Student: The target is a phage protein from Bacillota, possibly just one domain of it: MMNINDFILSFAKAIKADSFFENIKIIKPYPNVSFAGEIKHTIVTIGLGEVDVLPEQLGDTSKYASIKINADIYVPKDKPDFANEVLVNICRVSQKFNFIGIKAEPISYSKYVKGYVLKCVLNINANVDFGGESGE

The starting binder is a nanobody: QVQLVESGGGLVQAGGSLRLSCAASGITFDDYEMGWYRQAPGKERELVAGIILDVDLPYYADSVKGRFTISRDNAKNTVYLQMNSLKPEDTAVYYCAAGRDMEDGDIYWGQGTQVTVSS

A model of the two together, with the target as the first chain:
Amino acid sequence: MMNINDFILSFAKAIKADSFFENIKIIKPYPNVSFAGEIKHTIVTIGLGEVDVLPEQLGDTSKYASIKINADIYVPKDKPDFANEVLVNICRVSQKFNFIGIKAEPISYSKYVKGYVLKCVLNINANVDFGGESGE
Amino acid sequence: QVQLVESGGGLVQAGGSLRLSCAASGITFDDYEMGWYRQAPGKERELVAGIILDVDLPYYADSVKGRFTISRDNAKNTVYLQMNSLKPEDTAVYYCAAGRDMEDGDIYWGQGTQVTVSS
């Protein structure tokens, strides 16, 4: 049974530990908070995206879910192509995890951070503990 | 030993401005996120603004975006919060905070500075 927060931390730690990401800042996004300043260094935010709880047979105690992890890549305005290299390395590190798919949006410019953003979503299906269980 | 000392609070009329300062000691400035939280009476402490120091990237709560600006002075190990177009709902005790990556460790807090905005 998966704990979603522990999974995200494990993935973020695996990214941080990889030598490619040595000089890339990995951070957790905050709700209702947005960056507002020029991106001068490459940043990756890793956090929870959509969770779809799938119906199971009546009487099942576990919840099977489709879980999306958002890995958003921010690169400085003079390095748009570096976003693709970061994506490739996210995919390489993700091979140590049981993701069933990875989808990336086209690179786009953000005037708010004066830099390029590549939004990436990694999907995993798992039986999830949604709380109410002791022994956390 | 991390110490955070806030200053710059006070009483101001609505529409006015204040500048808060937070002087930090006992940290390696580039290893930290620093920022400001606030707590109004009867409410939980909430994030206002922060800056990821090693990548020089500010971030803001939606409620203050466009009105508040966070900045830093590395030579003085100091973070500033410029608060413009102040509203009575900005009245709170403002706390400086410092933490490494916010997920990996403890948050260090200042003693707080009162900001009061009268109508």

Where do they meet?

Tutor: Mainly along the target's strands and loops from Lys25 to Ile43, near a helix bearing Leu9, Ala12, Lys13 and Lys16. The binder begins by using CDR2 and nearby framework residues. Numbering is sequential along each chain, not an antibody scheme. All structures and outcomes here are computed predictions, untested by experiment. Each round makes swaps in the template, the best design so far.

Student: The binder's Tyr59, in CDR2, rests against the target's Tyr30, Val33 and Phe35. Is Y59D likely to be harmful to binding?

Tutor: Yes, likely very harmful. No reliable bound arrangement emerges. Presumably a small, charged aspartate cannot replace an aromatic ring on this hydrophobic patch.

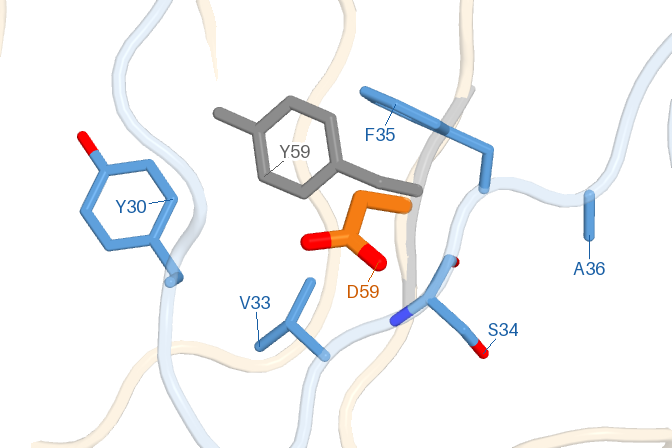
Y59D overlaid on the template's pose, with the old side chain gray, the new one orange, and target Tyr30, Val33 and Phe35 blue. The close-ups each come from a single predicted structure, whose polar contacts are dashed; the description keeps to bonds found in a majority of the models.

Student: In CDR1, Glu33 only grazes the target's Ile27 and Tyr30. Does E33R reduce the binder's affinity?

Tutor: No, it raises the predicted affinity, and E33R enters the template. Arg33 lies against the target's Tyr30 and hydrogen-bonds to the Lys28 backbone. Arginine probably suits this spot because it is long and donates hydrogen bonds.

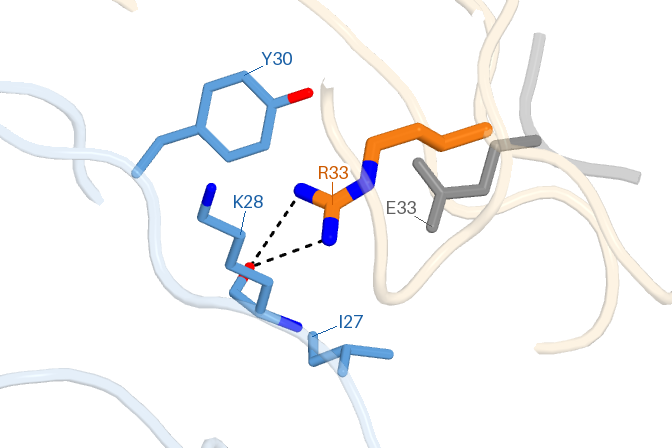
E33R beside target Ile27, Lys28 and Tyr30.

Student: Pro58 in CDR2 touches the target's Ala36, and their backbones share a hydrogen bond. Is binding lower or higher after P58R?

Tutor: Lower, by prediction. The backbone bond survives, but the binder's Ile52 loses the target's Phe35, and its Leu57 loses Gly37 and Ile39. Proline's rigidity may hold these neighbours in place.

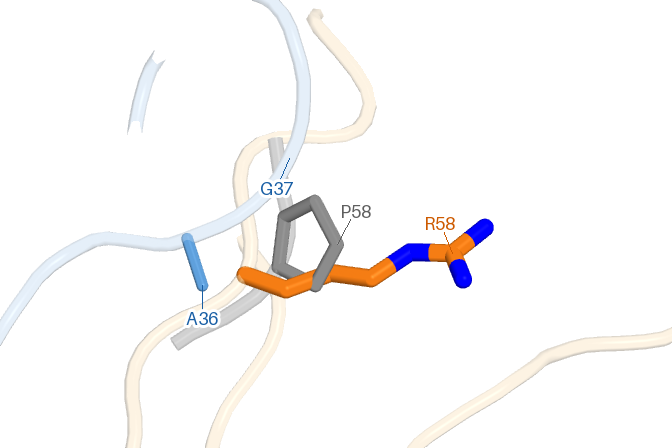
P58R beside target Ala36 and Gly37.

Student: What happens to binding when that proline against the target's Ala36 is swapped by P58W?

Tutor: It probably deteriorates sharply. The complex is too uncertain to read contacts from, though loss of proline's constraint on the loop could again be responsible.

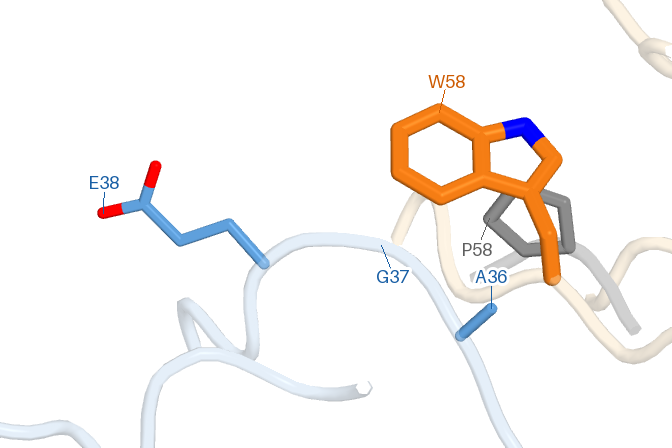
P58W near target Ala36, Gly37 and Glu38.

Student: Also in CDR2, Val55 contacts the target's Lys25 and His41, while Leu57 contacts Phe35, Gly37 and Ile39. Is V55T+L57Q likely to be harmful?

Tutor: No, likely very beneficial, and both swaps join the template. Thr55 keeps valine's partners. Gln57 fits against the target's Phe35, Ile39 and Ile43 and hydrogen-bonds to the backbone of Ala36 and Gly37. Its amide may satisfy polar groups that leucine cannot, although this round alone cannot divide the credit.

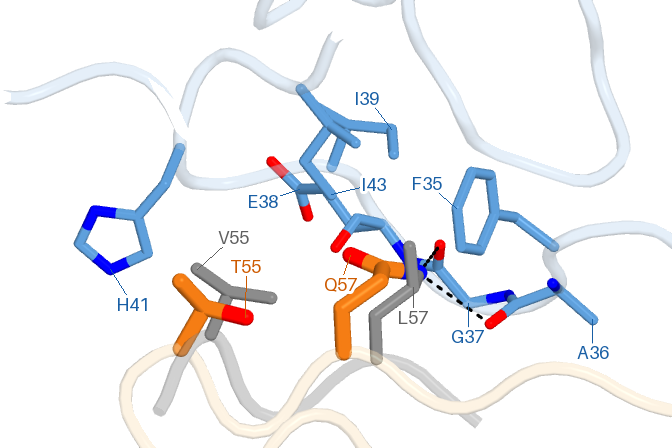
V55T+L57Q among target Phe35, Ala36, Gly37, Ile39, His41 and Ile43.

Student: Asp104 in CDR3 touches the target's Leu9 and forms a salt bridge with Lys13. Does D104E reduce affinity?

Tutor: No, predicted affinity stays about as it is, so the template keeps aspartate. Glu104 merely brushes the target's Leu9 and Lys16. Perhaps negative charge near these lysines matters more than one particular bridge.

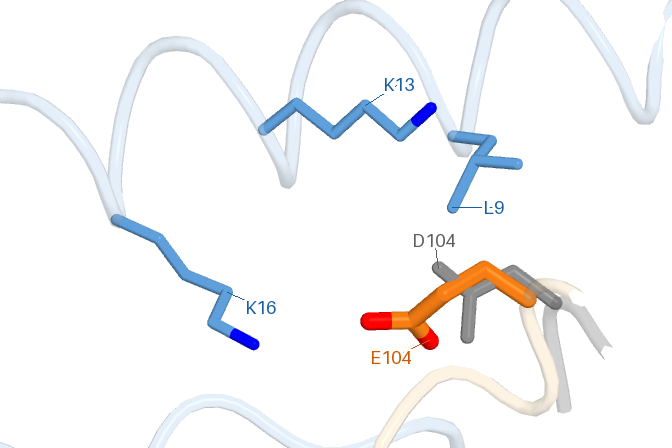
D104E near target Leu9, Lys13 and Lys16.

Student: Met102 in CDR3 sits on the target's Ala12 and Ile26. Is binding lower or higher after M102Y?

Tutor: Neither; it is predicted to be essentially the same, and methionine stays. Tyr102 keeps those partners and adds the target's Ile27, Lys28 and Ile46, hydrogen-bonding to their backbones. Meanwhile the binder's Arg33 loses its hold on Tyr30, which may offset the gains.

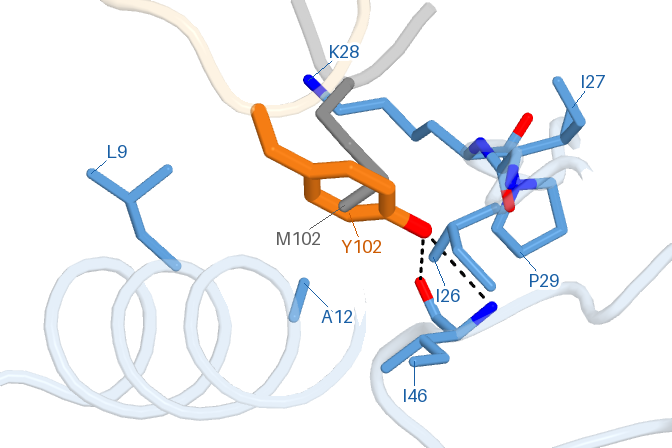
M102Y among target Ala12, Ile26, Ile27, Lys28 and Ile46.

Student: The binder's Arg33 now lies against the target's Ile27 and Tyr30, hydrogen-bonding to Tyr30 and the Lys28 backbone. What happens to binding with R33L?

Tutor: It probably deteriorates greatly. Leu33 finds no lasting contact, and the binder's Asp31 loses its salt bridge to the target's Lys16. Leucine seems to lack the necessary reach and hydrogen-bond donors.

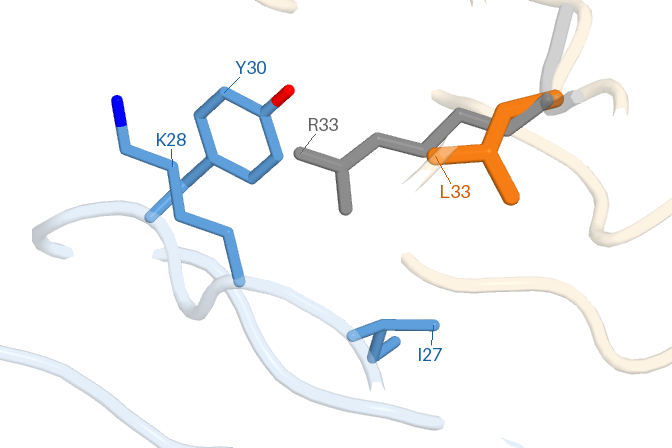
R33L with target Ile27, Lys28 and Tyr30.

Student: The binder's Pro58 still shares a backbone bond with the target's Ala36. With Thr55 and Gln57 now in place, is P58R likely to be harmful?

Tutor: Yes, likely very harmful. That bond persists, but other contacts go, including the binder's Ile52 against the target's Phe35 once more. The repetition suggests that proline helps by shaping the loop.

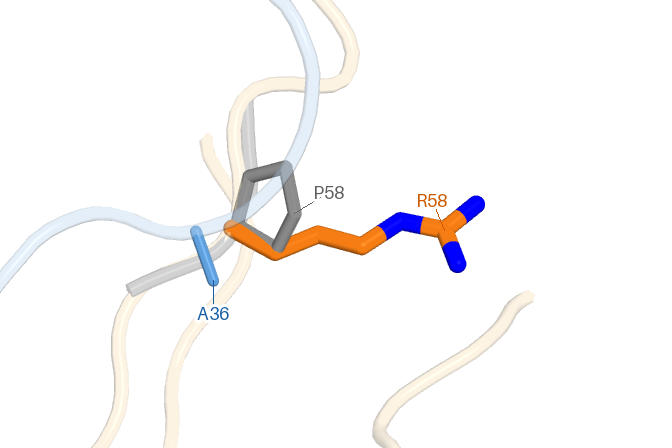
P58R beside target Ala36.

Student: The binder's Tyr59 covers the target's Tyr30, Val33 and Phe35. Asp101 in CDR3 touches the target's Ile27, forms a salt bridge with Lys25 and pairs backbones with Lys28. Does Y59D+D101G reduce affinity?

Tutor: Yes, predicted affinity falls steeply, and no dependable complex emerges. Y59D did that alone, so we cannot tell what glycine contributes.

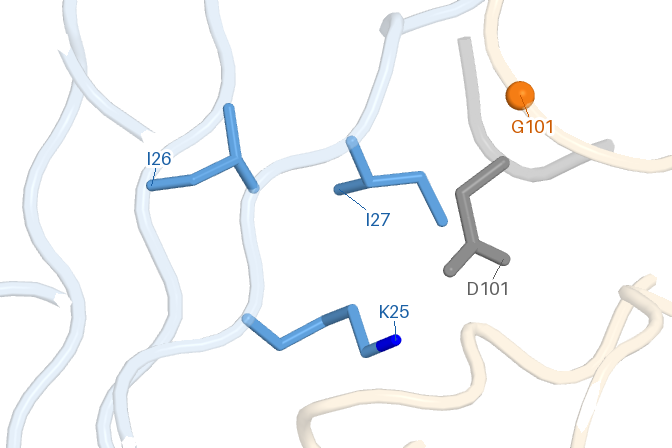
D101G from the double swap, overlaid on the template's pose, with target Lys25, Ile26 and Ile27.

Student: The binder's Gln57 meets the target's Phe35, Ile39 and Ile43 and bonds to the backbone of Ala36 and Gly37. Is binding lower or higher after the reversal Q57L?

Tutor: Much lower, as modelled. Leu57 contacts the target's Phe35, Gly37 and Ile39, but its side chain cannot hydrogen-bond. Because Thr55 remains, this isolates glutamine as important to the earlier gain.

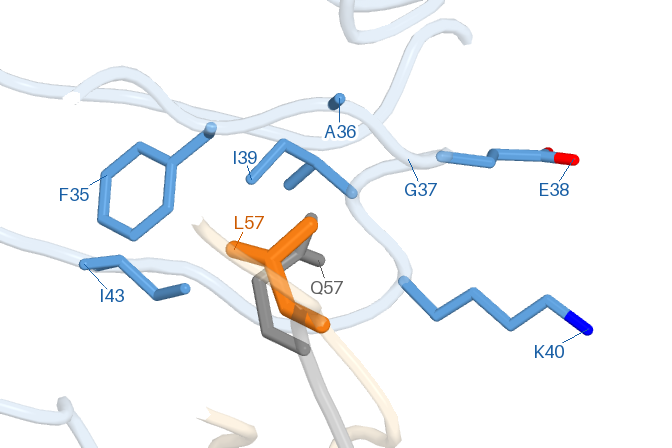
Q57L among target Phe35, Ala36, Gly37 and Ile39.

Student: What happens to binding when Q57I replaces that same glutamine, with its packing and its bonds to the target's backbone?

Tutor: It probably deteriorates markedly. Ile57 touches the target's Phe35, Ile39 and Ile43, just as glutamine does, so the missing hydrogen bonds are the likeliest explanation.

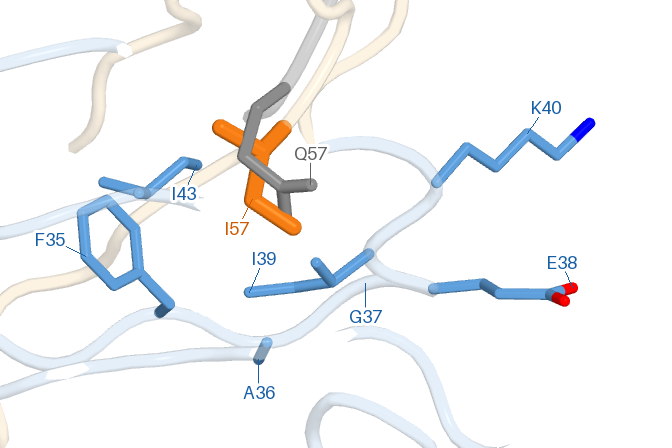
Q57I among target Phe35, Ala36, Gly37, Ile39 and Ile43.

Student: Asp54 in CDR2 forms a salt bridge with the target's Lys25, and the binder's Asp104 forms one with Lys13 while touching Leu9. Is D54N+D104N likely to be harmful?

Tutor: Yes, likely severely so. Asn54 manages a hydrogen bond to Lys25, while Asn104 only skims the target's Asp6 and Leu9. Asparagine preserves size but removes charge, which points to lost electrostatic attraction, though neither swap can be singled out.

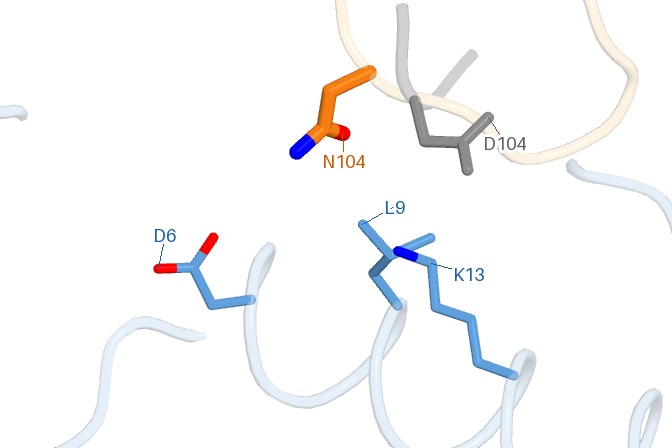
D104N from the double swap, near target Asp6, Leu9 and Lys13.

Student: Take the binder's Asp104 alone, against the target's Leu9 and Lys13. Does D104Y reduce affinity?

Tutor: Yes, a large reduction is predicted. Tyr104 instead meets the target's Lys28, Pro29 and Tyr30, bonding to the Pro29 backbone, and the binder's Arg33 loses its hydrogen bond to Tyr30. Since glutamate is tolerated, lost charge is a plausible cause, perhaps compounded by bulk.

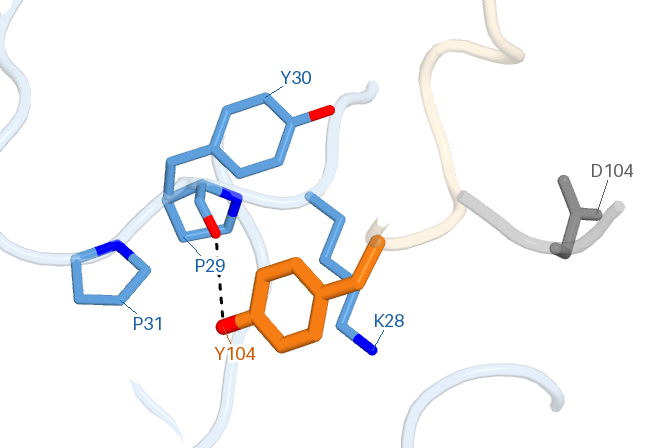
D104Y with the template overlaid on the new pose, near target Lys28, Pro29 and Tyr30.

Student: Back to the binder's Met102, on the target's Ala12 and Ile26. Is binding lower or higher after M102L?

Tutor: Higher, by prediction, and M102L joins the template. Leu102 keeps both partners and adds the target's Leu9 and Ile27. A compact, branched side chain may fit this hydrophobic spot between helix and strand better than flexible methionine or larger tyrosine.

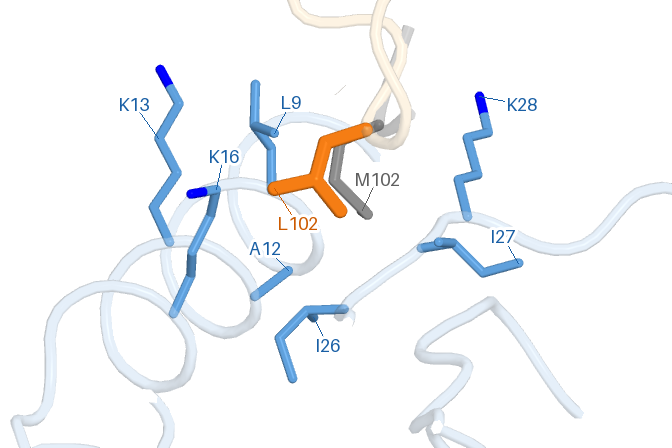
M102L among target Leu9, Ala12, Ile26 and Ile27.

Student: The binder's Arg33 still leans on the target's Tyr30, bonding to it and to the Lys28 backbone. What happens to binding with R33E?

Tutor: It probably deteriorates drastically, and the binder can no longer be placed reliably. Glutamate cannot donate arginine's hydrogen bonds, which may explain the drop.

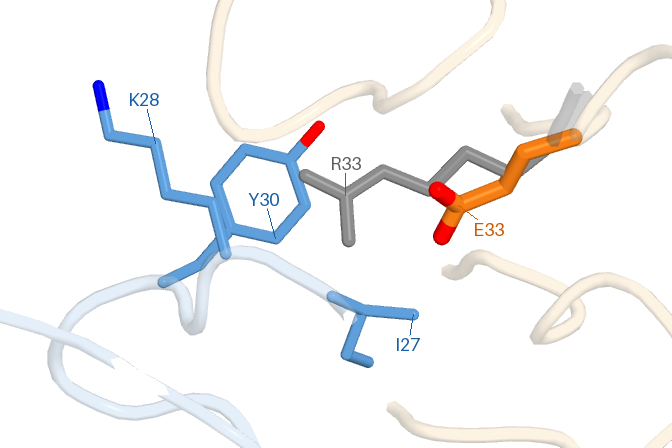
R33E overlaid on the template's pose, with target Ile27, Lys28 and Tyr30.

Student: With that arginine on the target's Lys28 and Tyr30, and the binder's Leu102 on Leu9, Ala12, Ile26 and Ile27, is R33E+L102M likely to be harmful?

Tutor: Yes, likely very harmful. Glu33 scarcely reaches Tyr30, Met102 trades Leu9 for Lys28, and the binder's Asp31 loses its salt bridges. Each reversal is unfavorable separately, so both may contribute.

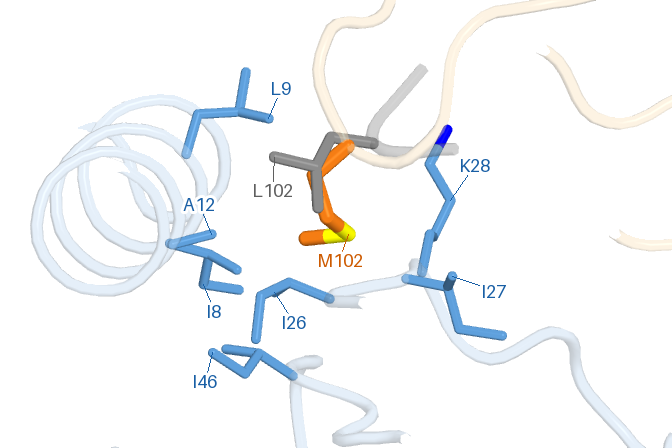
L102M from the double swap, among target Leu9, Ala12, Ile26, Ile27 and Lys28.

Student: Asp31 in CDR1 forms salt bridges with the target's Lys16 and Lys25. Does D31F reduce affinity?

Tutor: Yes, computed affinity drops a long way. Phe31 has no stable partner, and the binder's Arg33 loses its bond to the target's Lys28 backbone. An uncharged ring is presumably a poor substitute for a carboxylate between lysines.

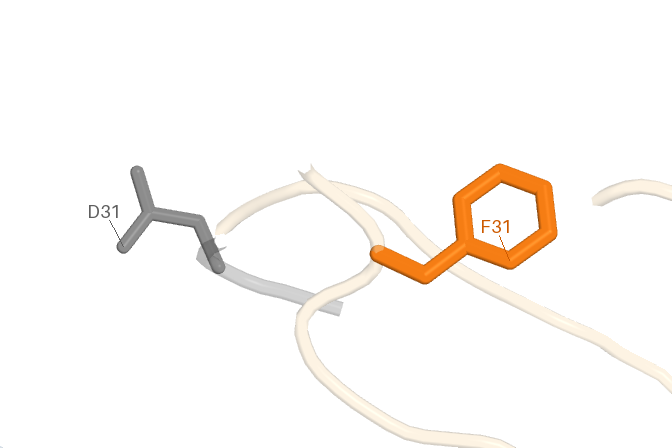
D31F with the template overlaid on the new pose and no target residue near enough to draw.

Student: Which design comes out best overall?

Tutor: The one carrying E33R+V55T+L57Q+M102L, predicted to bind far better than the start, with a confidently modelled interface: QVQLVESGGGLVQAGGSLRLSCAASGITFDDYRMGWYRQAPGKERELVAGIILDTDQPYYADSVKGRFTISRDNAKNTVYLQMNSLKPEDTAVYYCAAGRDLEDGDIYWGQGTQVTVSS

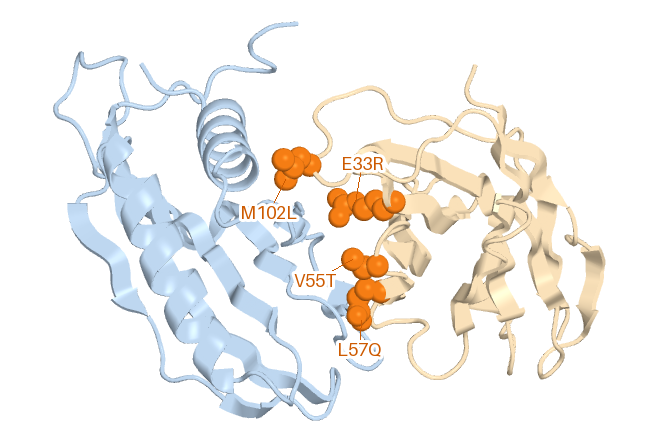
The whole final complex, with the target pale blue, the binder pale orange and side chains that differ from the start as orange spheres.

Student: So what does this target want from a binder?

Tutor: The predictions favor side chains that hydrogen-bond to its backbone while also packing: Arg33 at the target's Lys28 and Tyr30, and Gln57 at its Phe35 to Ile39 stretch. They favor hydrophobic cover from the binder's aromatic Tyr59, over the target's Tyr30, Val33 and Phe35, and from its compact Leu102, between helix and strand. Pro58 appears to brace CDR2, while Thr55's own contribution is unresolved.

They also favor acidic residues facing the target's Lys13, Lys16, Lys25 and Lys28. The binder's Asp31, Asp54, Asp101, Glu103 and Asp104 all form salt bridges there, with single swaps supporting positions 31 and 104; glutamate serves about equally at 104.

By the same predictions, avoid removing those charges, replacing Pro58 with a bulky residue, putting an acid at 33 or 59, or using a purely hydrophobic side chain at 33 or 57.